Designing a minibinder against the toxin ToxN

The target is ToxN, from a Pasteurellaceae type III toxin-antitoxin system: MNDKLKLYRVTDHYLDFLREVKPKIPMNKDNGKNRPFVGIVLSINGMKYIAPLSSKKGKGQSDFKVKIGNEQKATVRFAYMFPLVNSALVDIDYTKEFQLDFKYTALLINEDLYINQHKDRIHEIATKTYTNTVTKRFGFENFCRDFAKLEDRSKSYIME

The starting binder has 64 residues: MSRLETILKVFRELKKALPTADSSDRKEIIDQLRHMAENLRDDNHGNVVVKVSDDGVDFYLRKN

Predicted structure:
């Protein structure tokens, strides 16, 4: 049973906080374009995670391909997901985005639509990625983030 | 503004951009228009009529 997925951004403050222990945590820019971080929020074993939505065409076992017109336009990259707290979330203001760049807004909308047509598959890949990483199975720990370490770090953010 | 209203506005602007788009942009715009229209039709359970051609995609809310 999987609720509707929603696209979010993340505050710079939280991303910087995580990057103090994991320097590979992304900034609010992607692919050399001036595009802020965007991801989908999902629950994994009762913990809130955000998985980045990247314009790169990822093809790995921890990737979900986002397609428009049968062409991959983006990737949800579960290897790079990280835990978060509600105060770190930033809603996407689609009215404001439309006024700034309607083509980018169209892309976001179509990616959101595709993602929500595949909620069960997305949760399946995310859970598999998490479980295999934390139990060190099939080499996932070699290319995924250290989820346990990031969970400990995220707990410090809430308490501060 | 509702999510549907945002989608409809984006749809209209993409349609406006189509006549002057070059061949690569034209394909991208048509793919995005088609994707939106088909998902709106599915979400509205047939309240949306979708027309697809090589030159574009249109949709209309069914009048009841």
């Amino acid at each position: 049973m999987n609720d509707k997925l929603k696209l979010y951004r993340v505050t710079d403050h939280y991303l910087d906080f995580l990057r103090e222990v994991k320097p590979k945590i992304p900034m609010n820019k992607d692919n050399g374009k001036n595009r802020p971080f965007v991801g989908i929020v999902l629950s994994i074993n009762g913990m809130k995670y955000i998985a980045p939505l990247s314009s790169k065409k990822g093809k790995g076992q921890s990737d979900f391909k986002v397609k428009i017109g049968n062409e991959q336009k983006a990737t949800v990259r579960f290897a790079y997901m990280f835990p978060l707290v509600n105060s770190a979330l930033v809603d996407i203001d689609y009215t404001k985005e439309f006024q700034l760049d309607f083509k980018y807004t169209a892309l976001l909308i179509n990616e959101d639509l595709y993602i929500n047509q595949h909620k069960d598959r997305i949760h399946e890949i995310a859970t598999k990625t998490y479980t295999n990483t934390v139990t060190k199975r099939f080499g996932f720990e070699n290319f995924c983030r250290d989820f346990a370490k990031l969970e400990d770090r995220s707990k410090s953010y809430i308490m501060e | 503004m509702s999510r549907l209203e945002t989608i409809l506005k984006v749809f209209r602007e993409l349609k406006k951009a189509l006549p002057t788009a070059d061949s690569s942009d034209r394909k991208e715009i048509i793919d995005q228009l088609r994707h939106m229209a088909e998902n709106l039709r599915d979400d509205n359970h047939g309240n949306v009529v979708v027309k697809v051609s090589d030159d574009g995609v249109d949709f209309y809310l069914r009048k009841n």

The site is mostly helical. The binder's first helix lies against the target's Phe98, Phe102, Ala106 and Ile109, and its second reaches Ile68, Asn110 and Leu113. All mutations are in the binder, and residues numbered above 64 belong to the target. Every structure and binding change here is a computational prediction, not an observation.

Trial 1. V10H is predicted to bind far worse than the starting design, which remains the parent. Val10, in the first helix, sits against the target's Phe98, Thr105 and Ala106. The variant has no reliable pose, perhaps because a larger, polar ring cannot fit this mostly nonpolar patch.

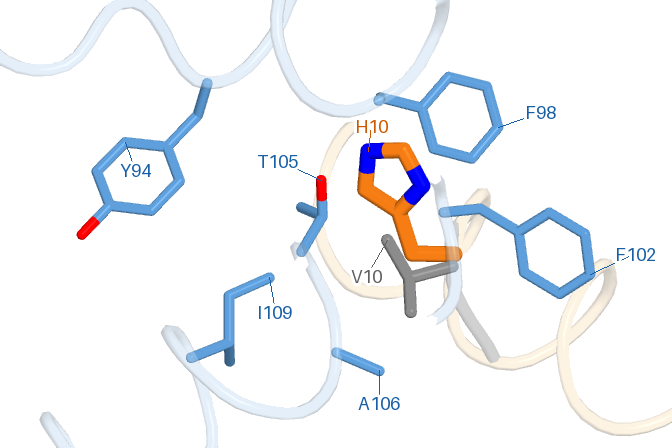
V10H overlaid on the earlier pose near target Phe98, Thr105 and Ala106, with the old side chain gray, the new one orange and target residues blue. Dashes in these pictures mark polar contacts in a single prediction; the text goes by what most predictions agree on, which may be fewer bonds.

Trial 2. With M36I, predicted affinity rises, and this variant becomes the parent. Met36, in the second helix, touches only the target's Asn110, whereas isoleucine also reaches Leu113. That added hydrophobic contact may explain the gain, although neighbouring contacts shift too.

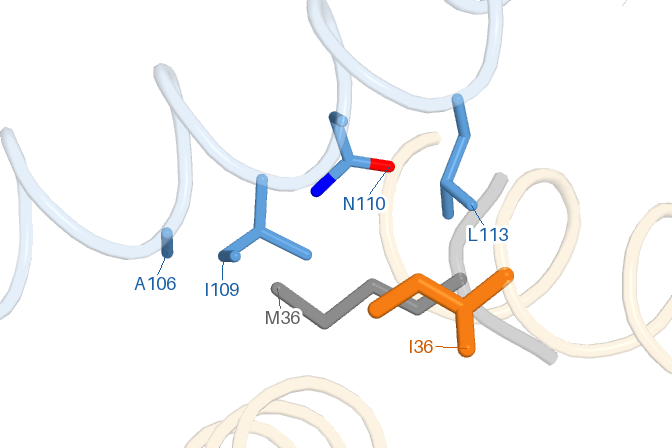
M36I beside target Asn110 and Leu113.

Trial 3. The computed verdict on A17K is improved binding, so it is carried forward. Ala17, in the first helix, makes no lasting contact, while lysine lies against the target's Phe98 and Phe102. Its long aliphatic stem probably covers ring surface that a methyl group cannot reach.

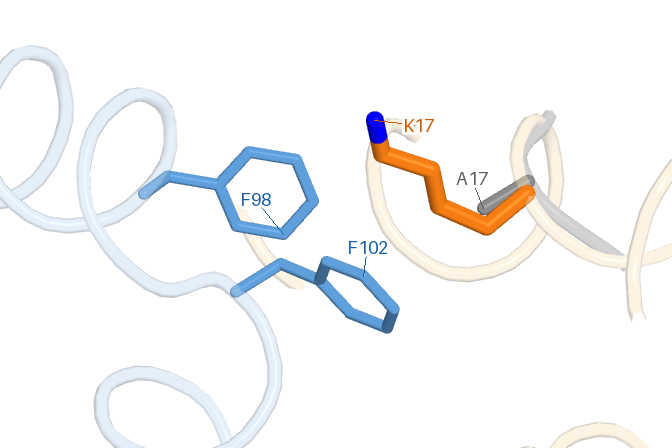
A17K near target Phe98 and Phe102, with the earlier binder overlaid on the variant's pose.

Trial 4. For E13M, predicted binding is essentially unchanged, and the parent stays. Glutamate and methionine both rest on the target's Phe98, so the charge at this first-helix position seems dispensable. The binder's Val10 and Leu14 each lose an aromatic contact, at no evident net cost.

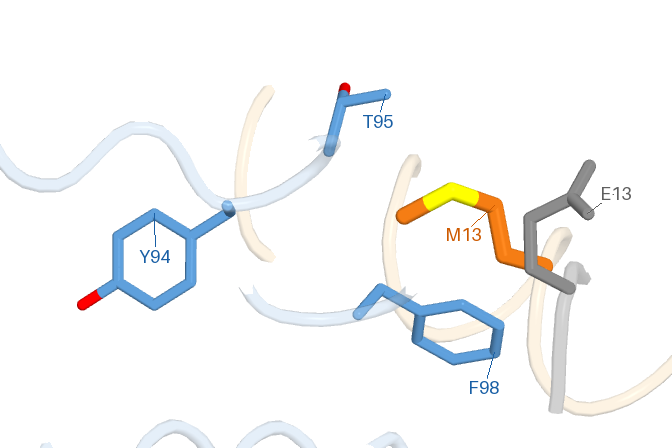
E13M beside target Tyr94, Thr95 and Phe98.

Trial 5. After E13I, the modelled interface is far less stable, and the mutation is dropped. No dependable pose emerges to compare with Glu13 resting on the target's Phe98. Since methionine is tolerated, the likelier problem is shape: isoleucine is shorter and branches next to the backbone.

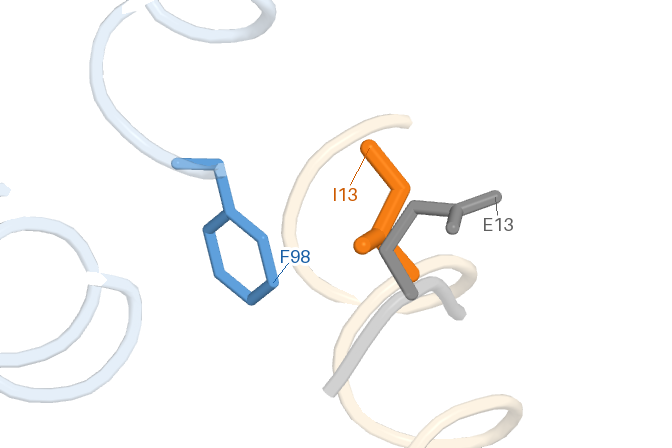
E13I beside target Phe98.

Trial 6. Relative to the parent, the combination of K17E, I29L and H35Y is expected to bind far worse and is discarded. Glu17 still touches the target's Phe98 and Phe102. In the second helix, Leu29 keeps Phe102, and Tyr35 adds Gly69 to the histidine's contact with Ile68. However, the binder's Glu28 loses its salt bridge to Lys103, and Val10 loses Phe98. Those losses may matter, but no single mutation can be blamed.

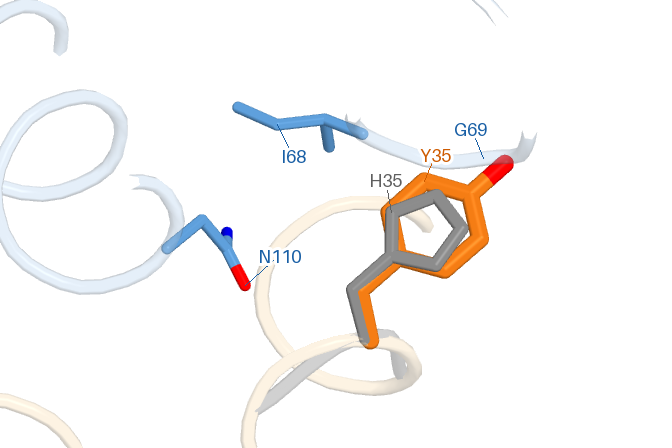
H35Y beside target Ile68, Gly69 and Asn110.

Trial 7. Q32L is predicted to bind about as well as the parent and is not kept. Gln32, in the second helix, touches the target's Ala106 and makes both side-chain and backbone hydrogen bonds with Asn110. Leucine keeps all but the side-chain bond, which therefore appears to contribute little.

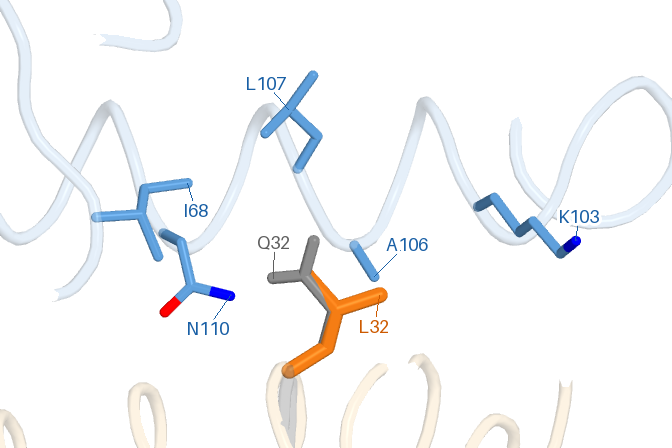
Q32L among target Ala106, Leu107 and Asn110.

Trial 8. With E13I, K17M and N39S together, predicted affinity falls sharply, and the parent stands. In the parent, Glu13 and Lys17 cover the target's Phe98, Lys17 also meets Phe102, and Asn39, in the second helix, touches Leu113 and hydrogen-bonds to Gln117. The variant cannot be placed with confidence. E13I alone has a similar effect, so we learn little about the other two.

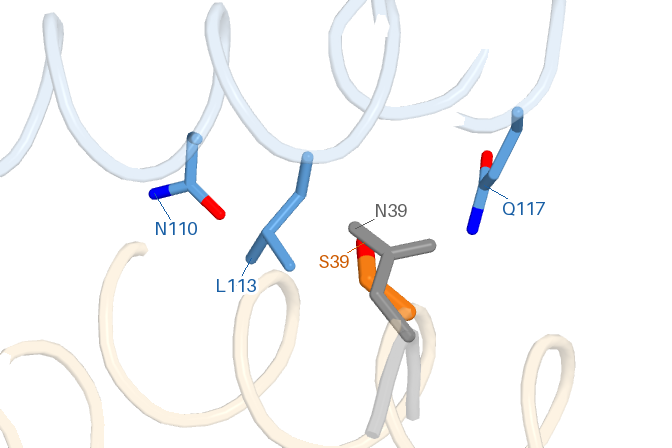
N39S near target Asn110, Leu113 and Gln117.

Trial 9. The computed verdict on Q32S is unchanged binding, so glutamine stays. Serine only grazes the target's Ala106 and Asn110, giving up the glutamine's packing and hydrogen bonds. With leucine also neutral, this position looks permissive.

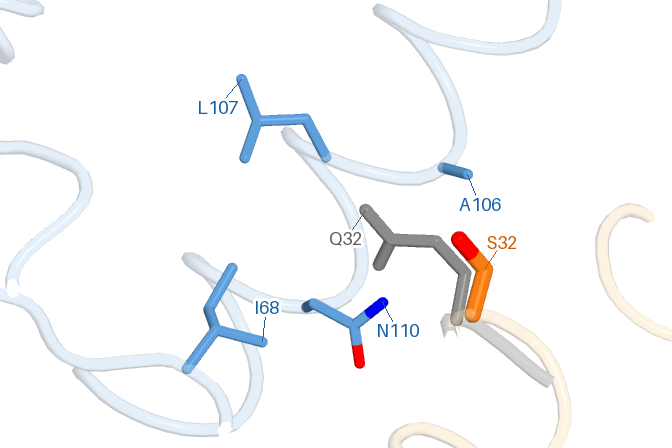
Q32S near target Ala106 and Asn110.

Trial 10. For L14F, predicted binding deteriorates greatly, and leucine is retained. Both side chains reach from the first helix to the target's Phe98, Phe102 and Ala106. The binder's Val10 loses Phe98 while Ile36 gains Asn110, which hardly explains so large a drop. The rigid ring may crowd a space that leucine already fills.

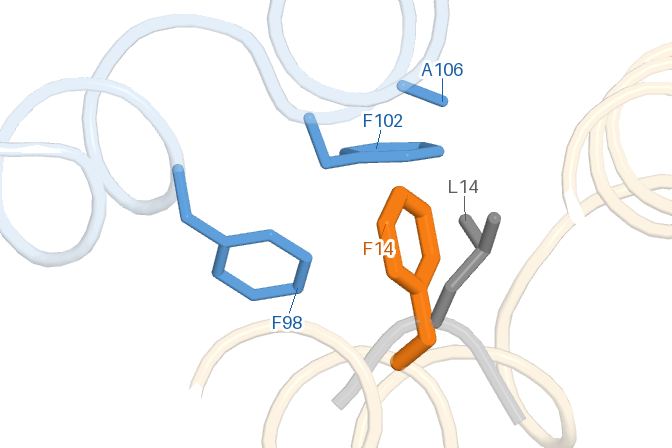
L14F against target Phe98, Phe102 and Ala106.

Trial 11. After L14E, D25N and I36T, the modelled interface is much less stable and has no trustworthy pose, so none is kept. Glu14 would put a charge where leucine meets the target's two phenylalanines. Asn25, in the second helix, cannot replace the aspartate's salt bridge to Lys103, and Thr36 offers Ile109 and Leu113 less nonpolar surface than isoleucine. Any of these could contribute.

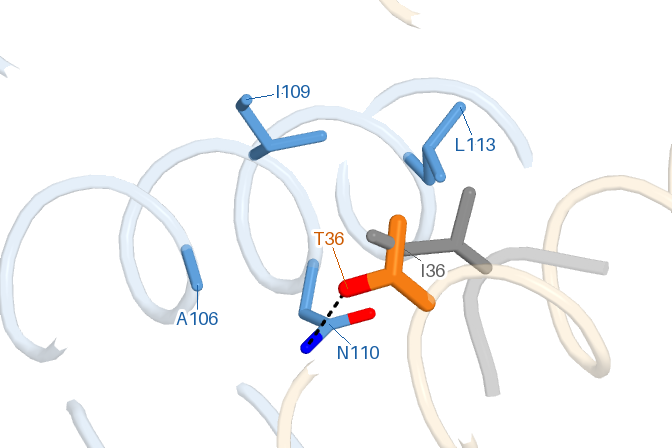
I36T near target Ile109, Asn110 and Leu113.

Trial 12. Relative to the parent, I36F probably binds about the same in the model and is set aside. Phenylalanine keeps the target's Leu113 but loses Ile109 and the backbone hydrogen bond with Asn110. The first helix trades contacts, with the binder's Phe11 now reaching Ala106 and Ile109, which may compensate.

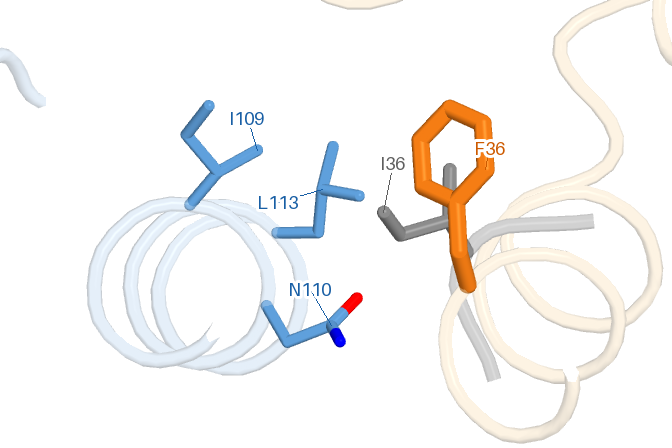
I36F beside target Ile109, Asn110 and Leu113.

Trial 13. R3K is predicted to bind far worse, so arginine stays. Arg3, early in the first helix, forms a salt bridge with the target's Asp112 and lies against the target's Lys4 despite their like charges. Lysine keeps the bridge but loses the Lys4 contact. Charge alone seems insufficient, and arginine's reach and flat guanidinium may matter, though the drop is large for so small a change in contacts.

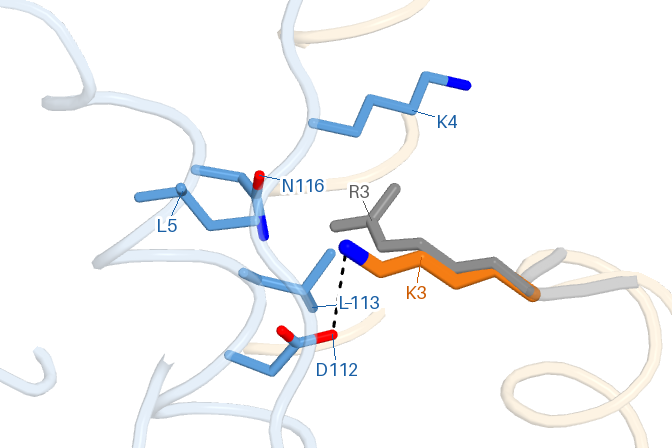
R3K near target Lys4, Asp112 and Asn116.

Trial 14. With A21L, Q32M and N39S, predicted affinity is higher, and all three enter the parent. Ala21, in the loop between the helices, makes no stable contact, whereas leucine reaches the target's Phe102. Met32 keeps Ala106 and the backbone bond with Asn110, loses the side-chain bond, and adds Leu107. Ser39 keeps Leu113 but gives up the hydrogen bond to Gln117. Added hydrophobic contact plausibly outweighs the lost bonds, though the credit cannot be divided.

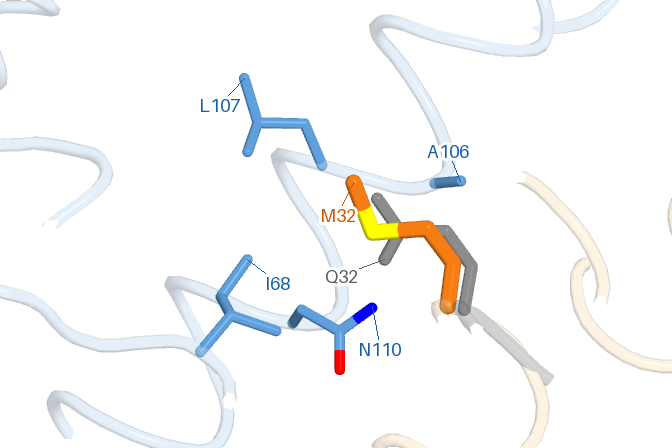
Q32M among target Ala106, Leu107 and Asn110.

Trial 15. The computed verdict on E13M in this new parent is unchanged binding, and it is not adopted. Methionine takes over the glutamate's contact with the target's Phe98, while the binder's Lys17 slips off that ring. Again, extra hydrophobicity here seems to bring no net gain.

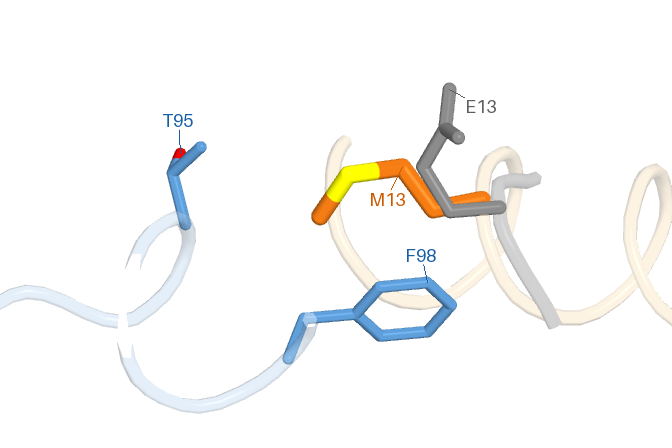
E13M beside target Thr95 and Phe98.

Trial 16. For N64Q, predicted binding holds steady, and the parent is kept. Neither amide makes a lasting target contact from the binder's C-terminus, so little effect is expected.

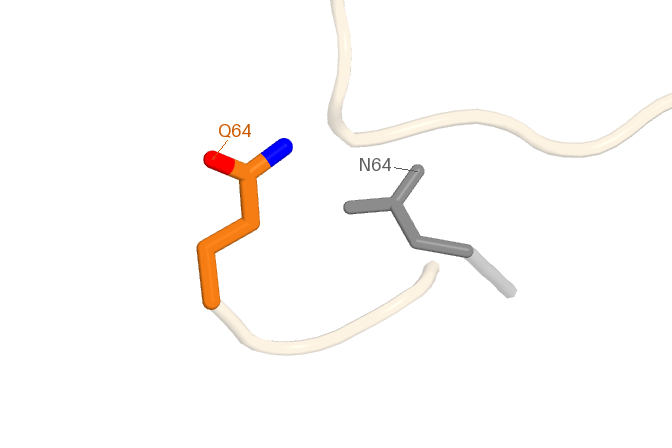
N64Q with the earlier binder overlaid on the variant's pose and no target residue close enough to draw.

The best design comes from trial 14 and carries A17K, A21L, Q32M, M36I and N39S. It has a confidently modelled interface and is predicted to bind far better than the start.

Its sequence is: MSRLETILKVFRELKKKLPTLDSSDRKEIIDMLRHIAESLRDDNHGNVVVKVSDDGVDFYLRKN

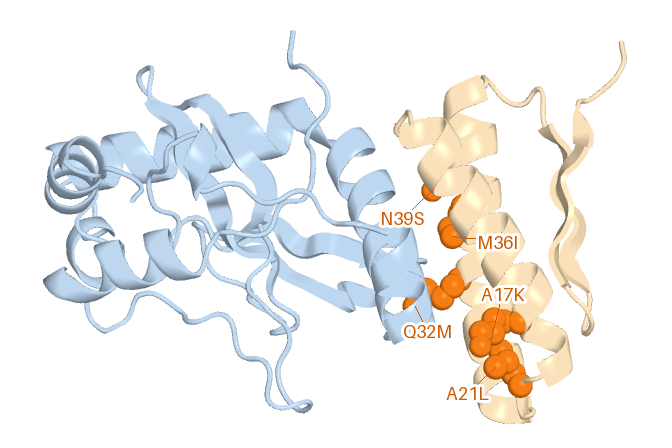
The final complex, with the target pale blue, the binder pale orange and the side chains that differ from the start as orange spheres.

The predictions favor close nonpolar coverage of the target's Phe98 and Phe102 and of the helical face running from Ala106 to Leu113. On the binder, that means a compact valine at 10, leucine at 14, a long lysine at 17, and isoleucine or phenylalanine at 36. Position 13 suits a long, unbranched side chain, charged or not. Leu21 and Met32 extend the coverage, although they are favored only as a set with Ser39, and position 32 also tolerates leucine or serine.

At the edges, the predictions favor arginine at binder position 3, facing the target's Asp112. The binder's Asp25 and Glu28 pair with Lys103 and look worth keeping, though neither is tested alone. The side-chain hydrogen bonds to Asn110 and Gln117 appear expendable. The changes to avoid, in the model, are histidine at 10, isoleucine at 13, phenylalanine at 14 and lysine at 3.